The target is a DUF469 family protein from Akkermansiaceae, possibly a single domain of it, and the starting design is an 80-residue minibinder. All structures and outcomes described here come from computation, and none has been measured in an experiment.

Target sequence: MKKRLRKKYRVGEFKELCFEFSFDYKGDVAAPECEQFLHAFVEECIEANGLDCEGNITDDSCNIIAKAVDPTQTSEAQRQAVKSWLEARSDVELKSFGELQDAWYASC

Starting design: QLFFSFELNPKTGKYRGRFSSLSGASKEQKKKFLKRHKKLFEEFKKAAEESGMASDEKIKKIIKKQEEMFEKLEKELKSQ

Folding the sequences together gives this model.
Amino acid sequence: MKKRLRKKYRVGEFKELCFEFSFDYKGDVAAPECEQFLHAFVEECIEANGLDCEGNITDDSCNIIAKAVDPTQTSEAQRQAVKSWLEARSDVELKSFGELQDAWYASC
Amino acid sequence: QLFFSFELNPKTGKYRGRFSSLSGASKEQKKKFLKRHKKLFEEFKKAAEESGMASDEKIKKIIKKQEEMFEKLEKELKSQ
């Protein structure tokens, strides 16, 4: 398949990848500490590793989808860095951590 | 950069935070996400009034914090 067609149909080296994960946040979602946690998560975990994310957080769960700034470059190394950051936190409990997947079929 | 807003279910009184980090997004994409989150915030305020929760101290603190955050984000986007 020609390079132009691979780019148009988002396959091969142009396939876009993301990963989904969830955790419990142990603090109160309405308290100002939650926003402080989210700033740390975004700055130290997501942006520091060249990623973007979207998610939701409640007292029962926090659900996130992440991908690289250039989503054709989302890597296993970035995925593992996020997992390690979450596993190091005392204020979260990791519930699920998804594999790299095609961003066109992601549930978020 | 963190975009953060709340949604309120007026039937149950439960709320959910929504957040995004879009450091790779263009200025136009960031403006679109800011508009989306501001819309969610207006819906949150409306739901709080309809459910009788607008006087609740947690809800009032959320509203104040959200207004401050959106003012800061709008200023930052205009300076880009």

The binder meets the target edge to edge: its second strand pairs, through the backbone of G17, F19 and S21, with target I57, G55 and C53. Binder F19 lies among target L38, F41, I57 and I64, while L2 and F4 of the first strand rest against the target helix bearing E35, L38 and H39. Binder F6 and Y15 reach the target loop at V29 and A30. From the binder's helices, R36 and K58 form salt bridges with target E54 and D28. This design is the initial parent sequence, which a candidate replaces only by improving on it.

Given F19Y, G24A and K65F, the first candidate is expected to fall far short of the parent sequence in binding. The model cannot place it reliably, so its contacts are unknown. Tyrosine would bring a hydroxyl into the largely nonpolar site of binder F19, a plausible cost, but any of the three mutations could be responsible.

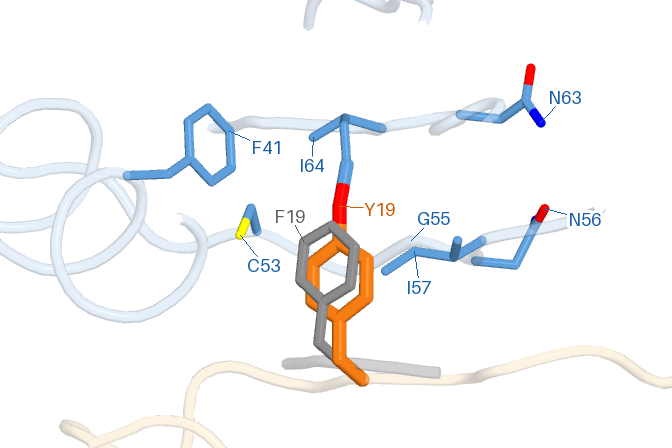
F19Y near target F41, I57 and I64, with the old side chain in gray, the new in orange and target residues in blue. Each close-up shows one of several predicted models, with close polar atoms joined by dashes; the text goes by what most predictions agree on, which may be fewer bonds.

With F6Y and S21Q in place, the binder is predicted to underperform the parent sequence badly. Again no dependable structure emerges. Binder S21 sits against target V42 and hydrogen bonds to E47, and a longer glutamine may crowd the strand pairing there, although its effect cannot be separated from that of F6Y.

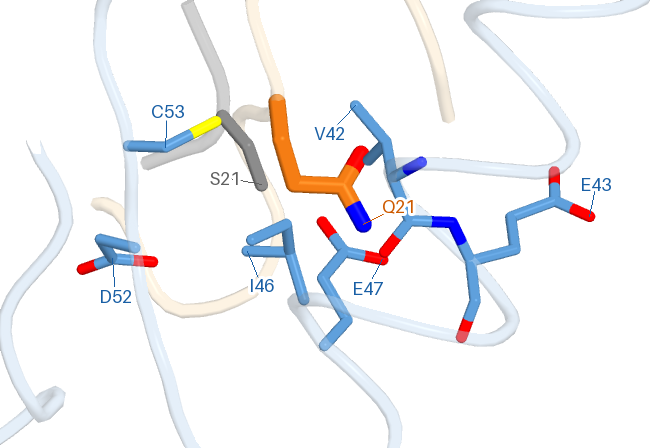
S21Q, laid onto the earlier design's pose, near target V42, E47 and C53.

Engineered into the parent sequence, F6Y, S23L and K61R tighten predicted binding. Binder Y6 retains phenylalanine's contact with target V29, adds A30 and hydrogen bonds to the V29 backbone. L23 trades serine's hydrogen bonding to target D52 for contact with G50 and V69, staying against E47. Where K61 made no lasting contact, R61 bonds to the target's A30 backbone and lies along A31 and P32. Credit cannot be divided, but the tolerance of F6Y here points to S21Q as the earlier liability. All three mutations are carried forward.

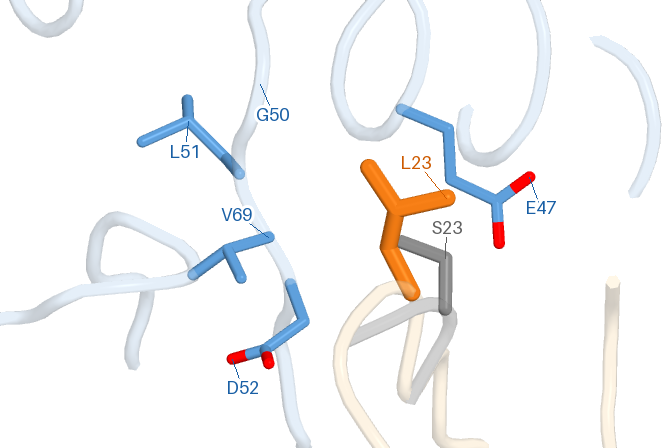
S23L beside target E47, G50, D52 and V69.

With R16L, the binder is modelled to grip the target far worse. Leucine touches target N56 and T58 just as arginine did, and small shifts around binder S21 and L23 hardly explain the drop. The lost positive charge may matter against so acidic a target.

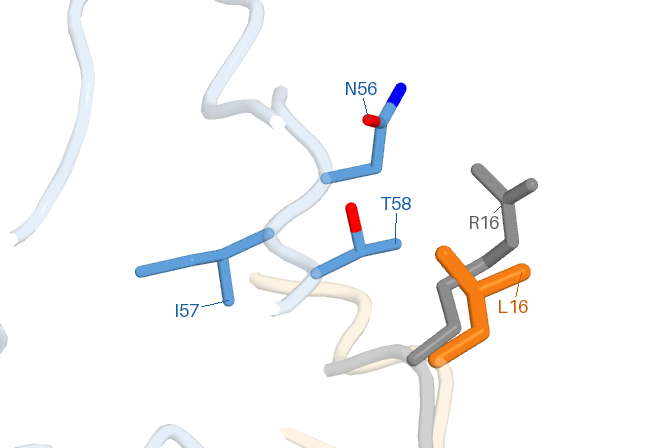
R16L beside target N56, I57 and T58.

Given R18K and K65M, the candidate is expected to surpass the parent sequence in binding. Binder position 18 only grazes target G55 and N56 with either side chain. K65 merely brushed target E35, whereas M65 settles against A31 and P32, a nonpolar patch suited to methionine. Elsewhere, binder L2 gains target V42, Y15 gains V29 and R61 forms a salt bridge with D28, though Y6 leaves A30. The contacts suggest K65M as the larger contributor, without isolating it. Both mutations join the parent sequence.

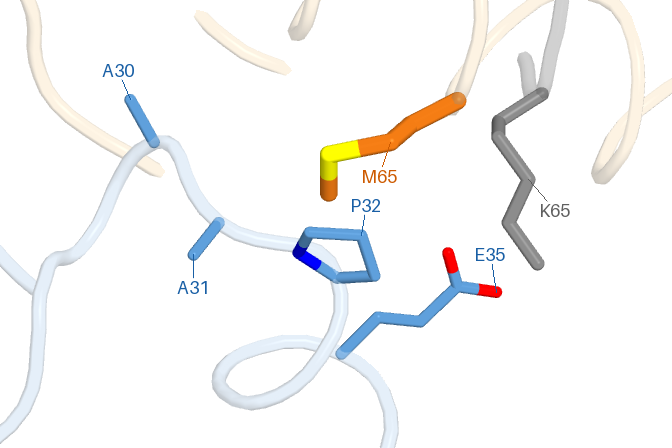
K65M beside target A31, P32 and E35.

With F4Y and L22R in place, the binder falls well below the parent sequence in predicted binding. Binder Y4 hydrogen bonds to target E35 but gives up phenylalanine's contact with L38. R22, replacing a leucine that hardly met the target, lies on D52, bonds to the C53 backbone and pairs with E54. Meanwhile binder Y6 and Y15 lose target V29, and R61 loses D28. The new polar contacts apparently fail to repay these losses.

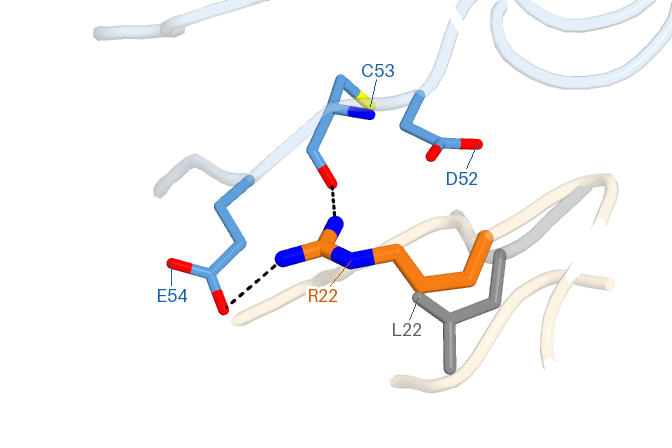
L22R beside target D52, C53 and E54.

Engineered into the parent sequence, Q1H loosens computed binding. The hydrogen bond to target E47 survives, since it uses the binder's backbone. Binder L2 loses target V42 and Y6 loses V29, suggesting a shift of the first strand, though why histidine would cause one is unclear.

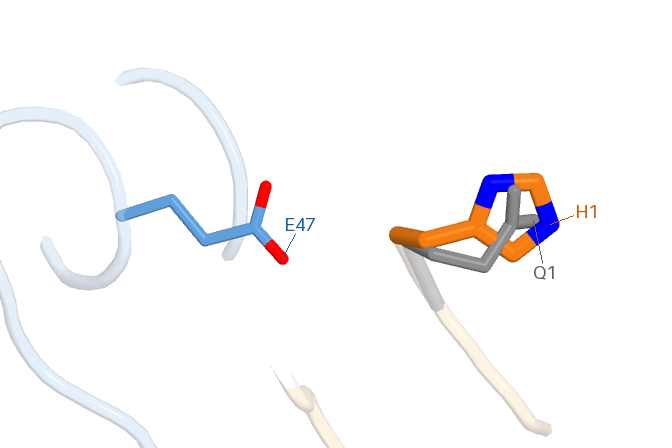
Q1H beside target E47.

With Y6L and M65H, the predicted grip on the target is much weaker. Leucine scarcely reaches target V29 and cannot make tyrosine's hydrogen bond to its backbone. Binder H65 bonds to target E35 but abandons A31 and P32, and the links from binder Y15 to V29 and R61 to D28 also disappear. Both mutations withdraw from the same region of the target, so either could be costly.

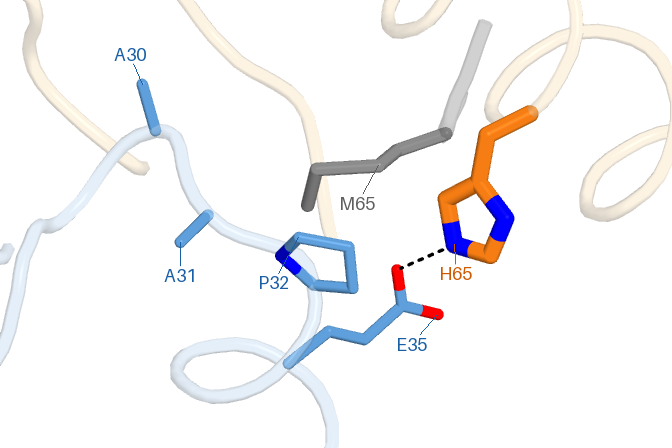
M65H beside target A31, P32 and E35.

Given R16E, the candidate is expected to bind far less well than the parent sequence. Contact with target N56 and T58 is unchanged and offers no explanation. Leucine and glutamate both remove a positive charge from a position facing the stretch that leads into target D59 and D60, so longer-range electrostatics is a reasonable inference.

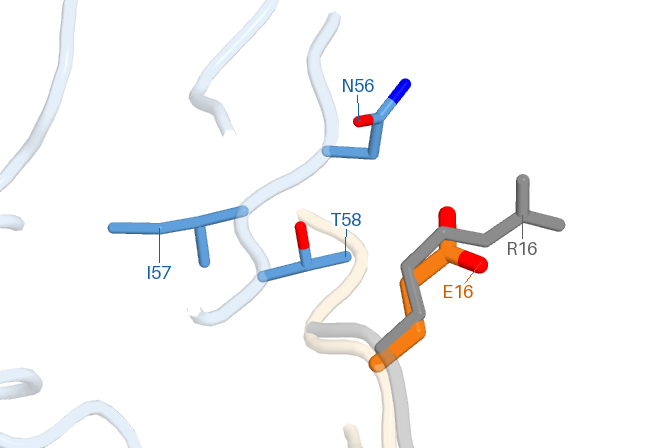
R16E beside target N56, I57 and T58.

With F19I in place, the binder is predicted to trail the parent sequence by a wide margin. Isoleucine keeps the backbone pairing with target G55 and touches F41 and I57, but no longer reaches L38, C53, N56, C62 or I64. A new salt bridge from binder K14 to target D60 does not compensate. Hydrophobicity alone seems insufficient here, where the phenyl ring fills a broad pocket.

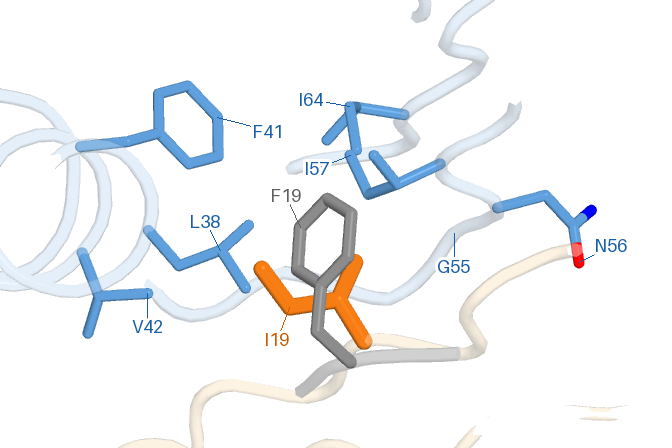
F19I among target L38, F41, I57 and I64.

Engineered into the parent sequence, Y15S sharply weakens predicted binding, and the complex can no longer be modelled with confidence. Binder Y15 covered target V29 and A30, and serine is presumably too small to replace that surface or to support the neighbouring binder residues.

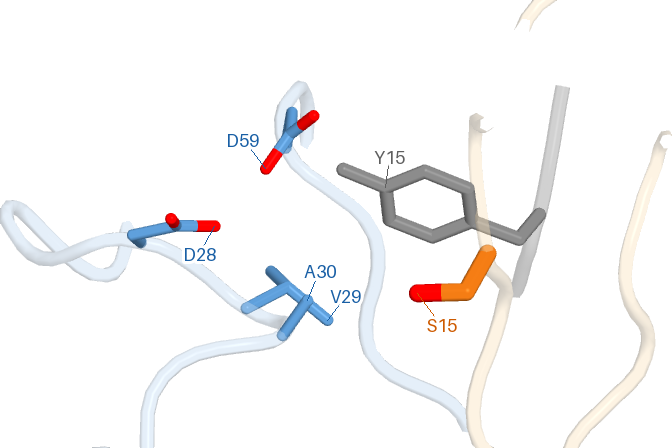
Y15S near target D28, V29 and A30.

With G17M, the binder is modelled to grip the target better. Glycine offered only backbone pairing with target I57. Methionine preserves this and extends to C34, E35, L38 and the I57 side chain, apparently filling vacant space between the target's strand and helix. Binder Y6 regains target A30, F33 meets E54 and R61 pairs with E35, while Y15 loses V29, F19 loses C62 and S21 loses its bond to E47. The gain belongs to this one mutation, which enters the parent sequence.

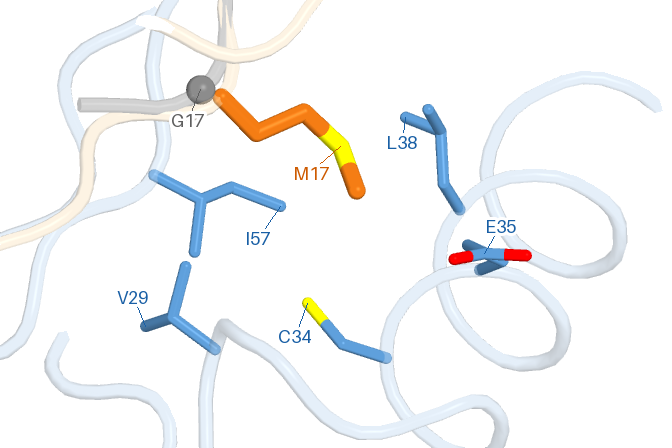
G17M among target C34, E35, L38 and I57.

Given M17G, S20M and L23D, the candidate is expected to bind much more weakly than the parent sequence. Reverting binder position 17 empties the space just filled. M20 rests on target E54, which serine only skimmed. D23 forfeits leucine's contacts with target G50 and V69 and, despite a backbone hydrogen bond to E47, puts a negative charge beside that glutamate. The reversion probably contributes, and repulsion may add to it.

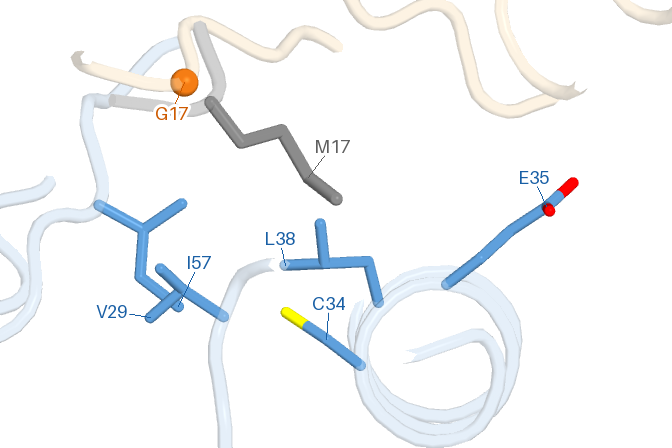
M17G near target C34, E35, L38 and I57.

With S21R and L23I in place, the binder greatly underperforms the parent sequence in the prediction. Binder R21 keeps serine's contacts and adds salt bridges to target E47 and D52, while I23 holds V69 but loses E47 and G50. Binder Q1 also loses its bond to E47, and L2 leaves H39. As with glutamine, a long side chain at position 21 may be disruptive, though neither is tested alone.

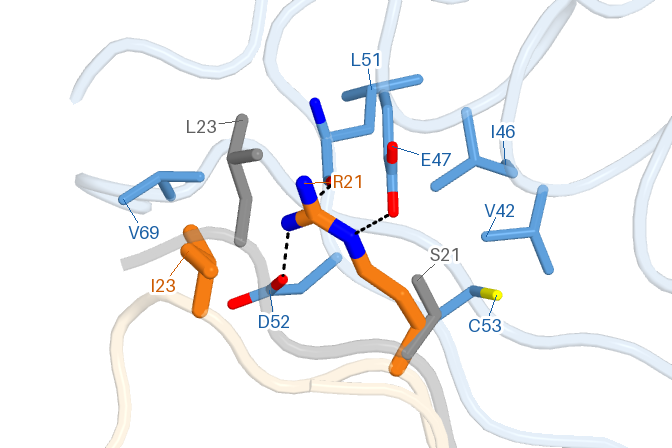
S21R and L23I near target V42, E47, D52 and V69.

Engineered into the parent sequence, I62G greatly loosens predicted binding. Binder I62 touched target A30, and glycine makes no stable contact. Binder Y6 also lets go of target V29, and F4 of L38. Glycine both removes bulk and favors helices poorly, so it may undermine the support that the second helix gives the binding face.

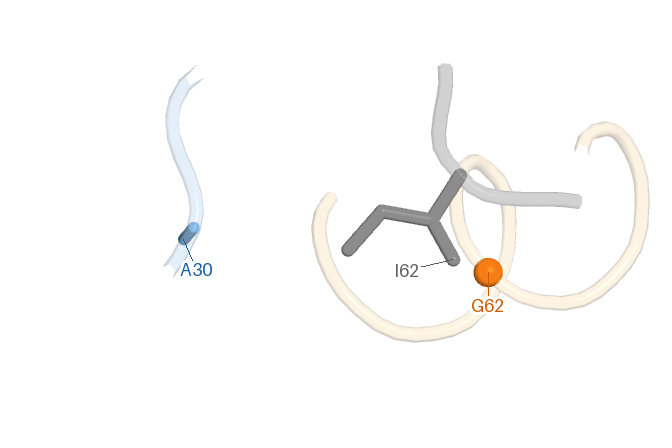
I62G beside target A30.

With Y15W, the computed grip on the target is far worse. Tryptophan touches target V29 as well as A30, but binder Y6 loses both its contact and its hydrogen bond with V29, and F4 loses L38. The larger ring seems to displace its neighbour. Taken with serine, this suggests that position 15 needs a side chain of about tyrosine's size.

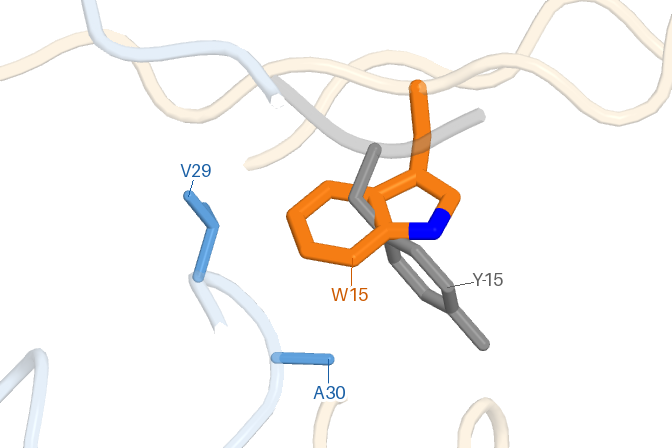
Y15W beside target V29 and A30.

Given Q1G, Y6F and M17F, the candidate is expected to lag far behind the parent sequence in binding. Binder G1 keeps the backbone bond to target E47, but F6, lacking the hydroxyl, has no persistent target contact. F17 retains target L38 and I57 and reaches V29, yet misses C34 and E35. Binder F33 and R36 also part from target E54. A rigid ring may fit less well than flexible methionine, but the causes are entangled.

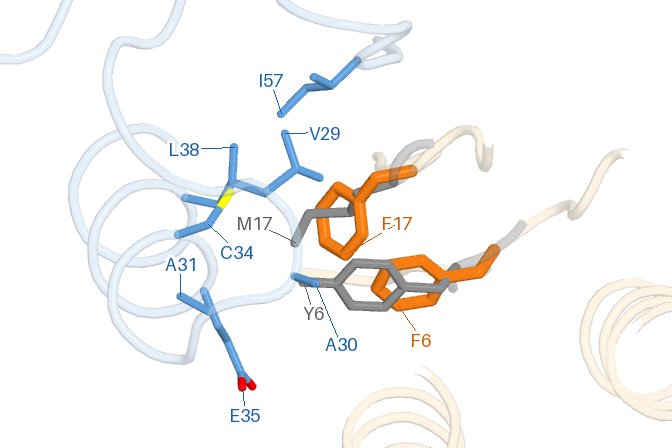
M17F and Y6F near target V29, C34, L38 and I57.

With L2H in place, the binder is predicted to underperform the parent sequence. Histidine touches the same target residues, L38, H39 and V42, and binder S21 and G24 even gain hydrogen bonds to target E47 and D52. The contacts do not account for the decline, though a polar ring may suit this mostly nonpolar patch less than leucine does.

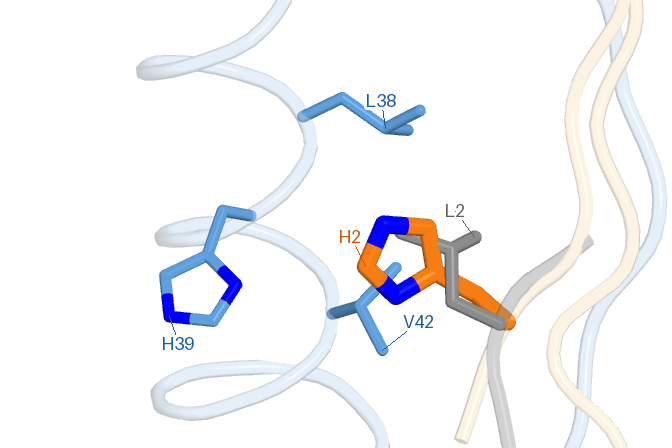
L2H beside target L38, H39 and V42.

The best design overall is therefore the G17M candidate, which carries F6Y, G17M, R18K, S23L, K61R and K65M. It is predicted to bind far better than the starting design, with a confidently modelled interface.

Final design: QLFFSYELNPKTGKYRMKFSSLLGASKEQKKKFLKRHKKLFEEFKKAAEESGMASDEKIKRIIKMQEEMFEKLEKELKSQ

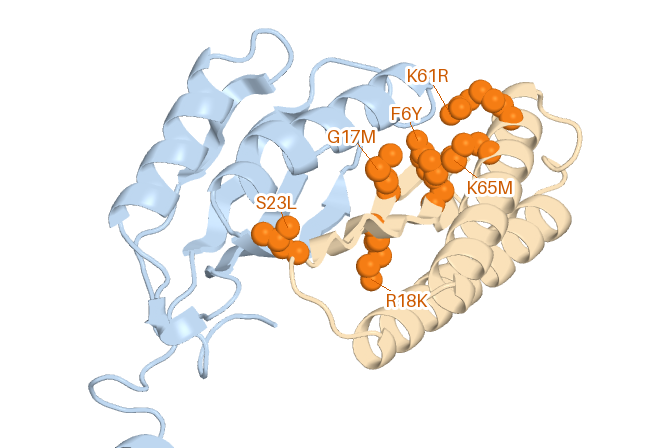
The final complex, with the target in pale blue, the binder in pale orange and side chains that differ from the start as orange spheres.

For this target, the predictions favor a binder strand paired with target C53, G55 and I57, with nonpolar side chains filling the space between that strand and the adjacent helix. Phenylalanine at binder position 19 and methionine at 17 form the centre, flanked by L2 and F4. Around target V29, A30 and P32, the favored arrangement has tyrosines at 6 and 15, isoleucine at 62 and arginine at 61, with methionine at 65 finally resting on target E35. At the other end, it has a small serine at 21 and a leucine at 23 reaching target V69. Support for positions 4, 6, 21, 23, 61 and 65 comes only from combined mutations. Arginine is preferred at 16, and binder R36 and K58 complement target E54 and D28.

The predictions disfavor shrinking positions 15, 19 or 62, enlarging 15, removing the positive charge at 16 and placing histidine at 1 or 2. More tentatively, they argue against long side chains at 21 and an acid beside target E47. Added hydrogen bonds and salt bridges repeatedly fail to improve predicted binding when existing nonpolar contacts are lost alongside them.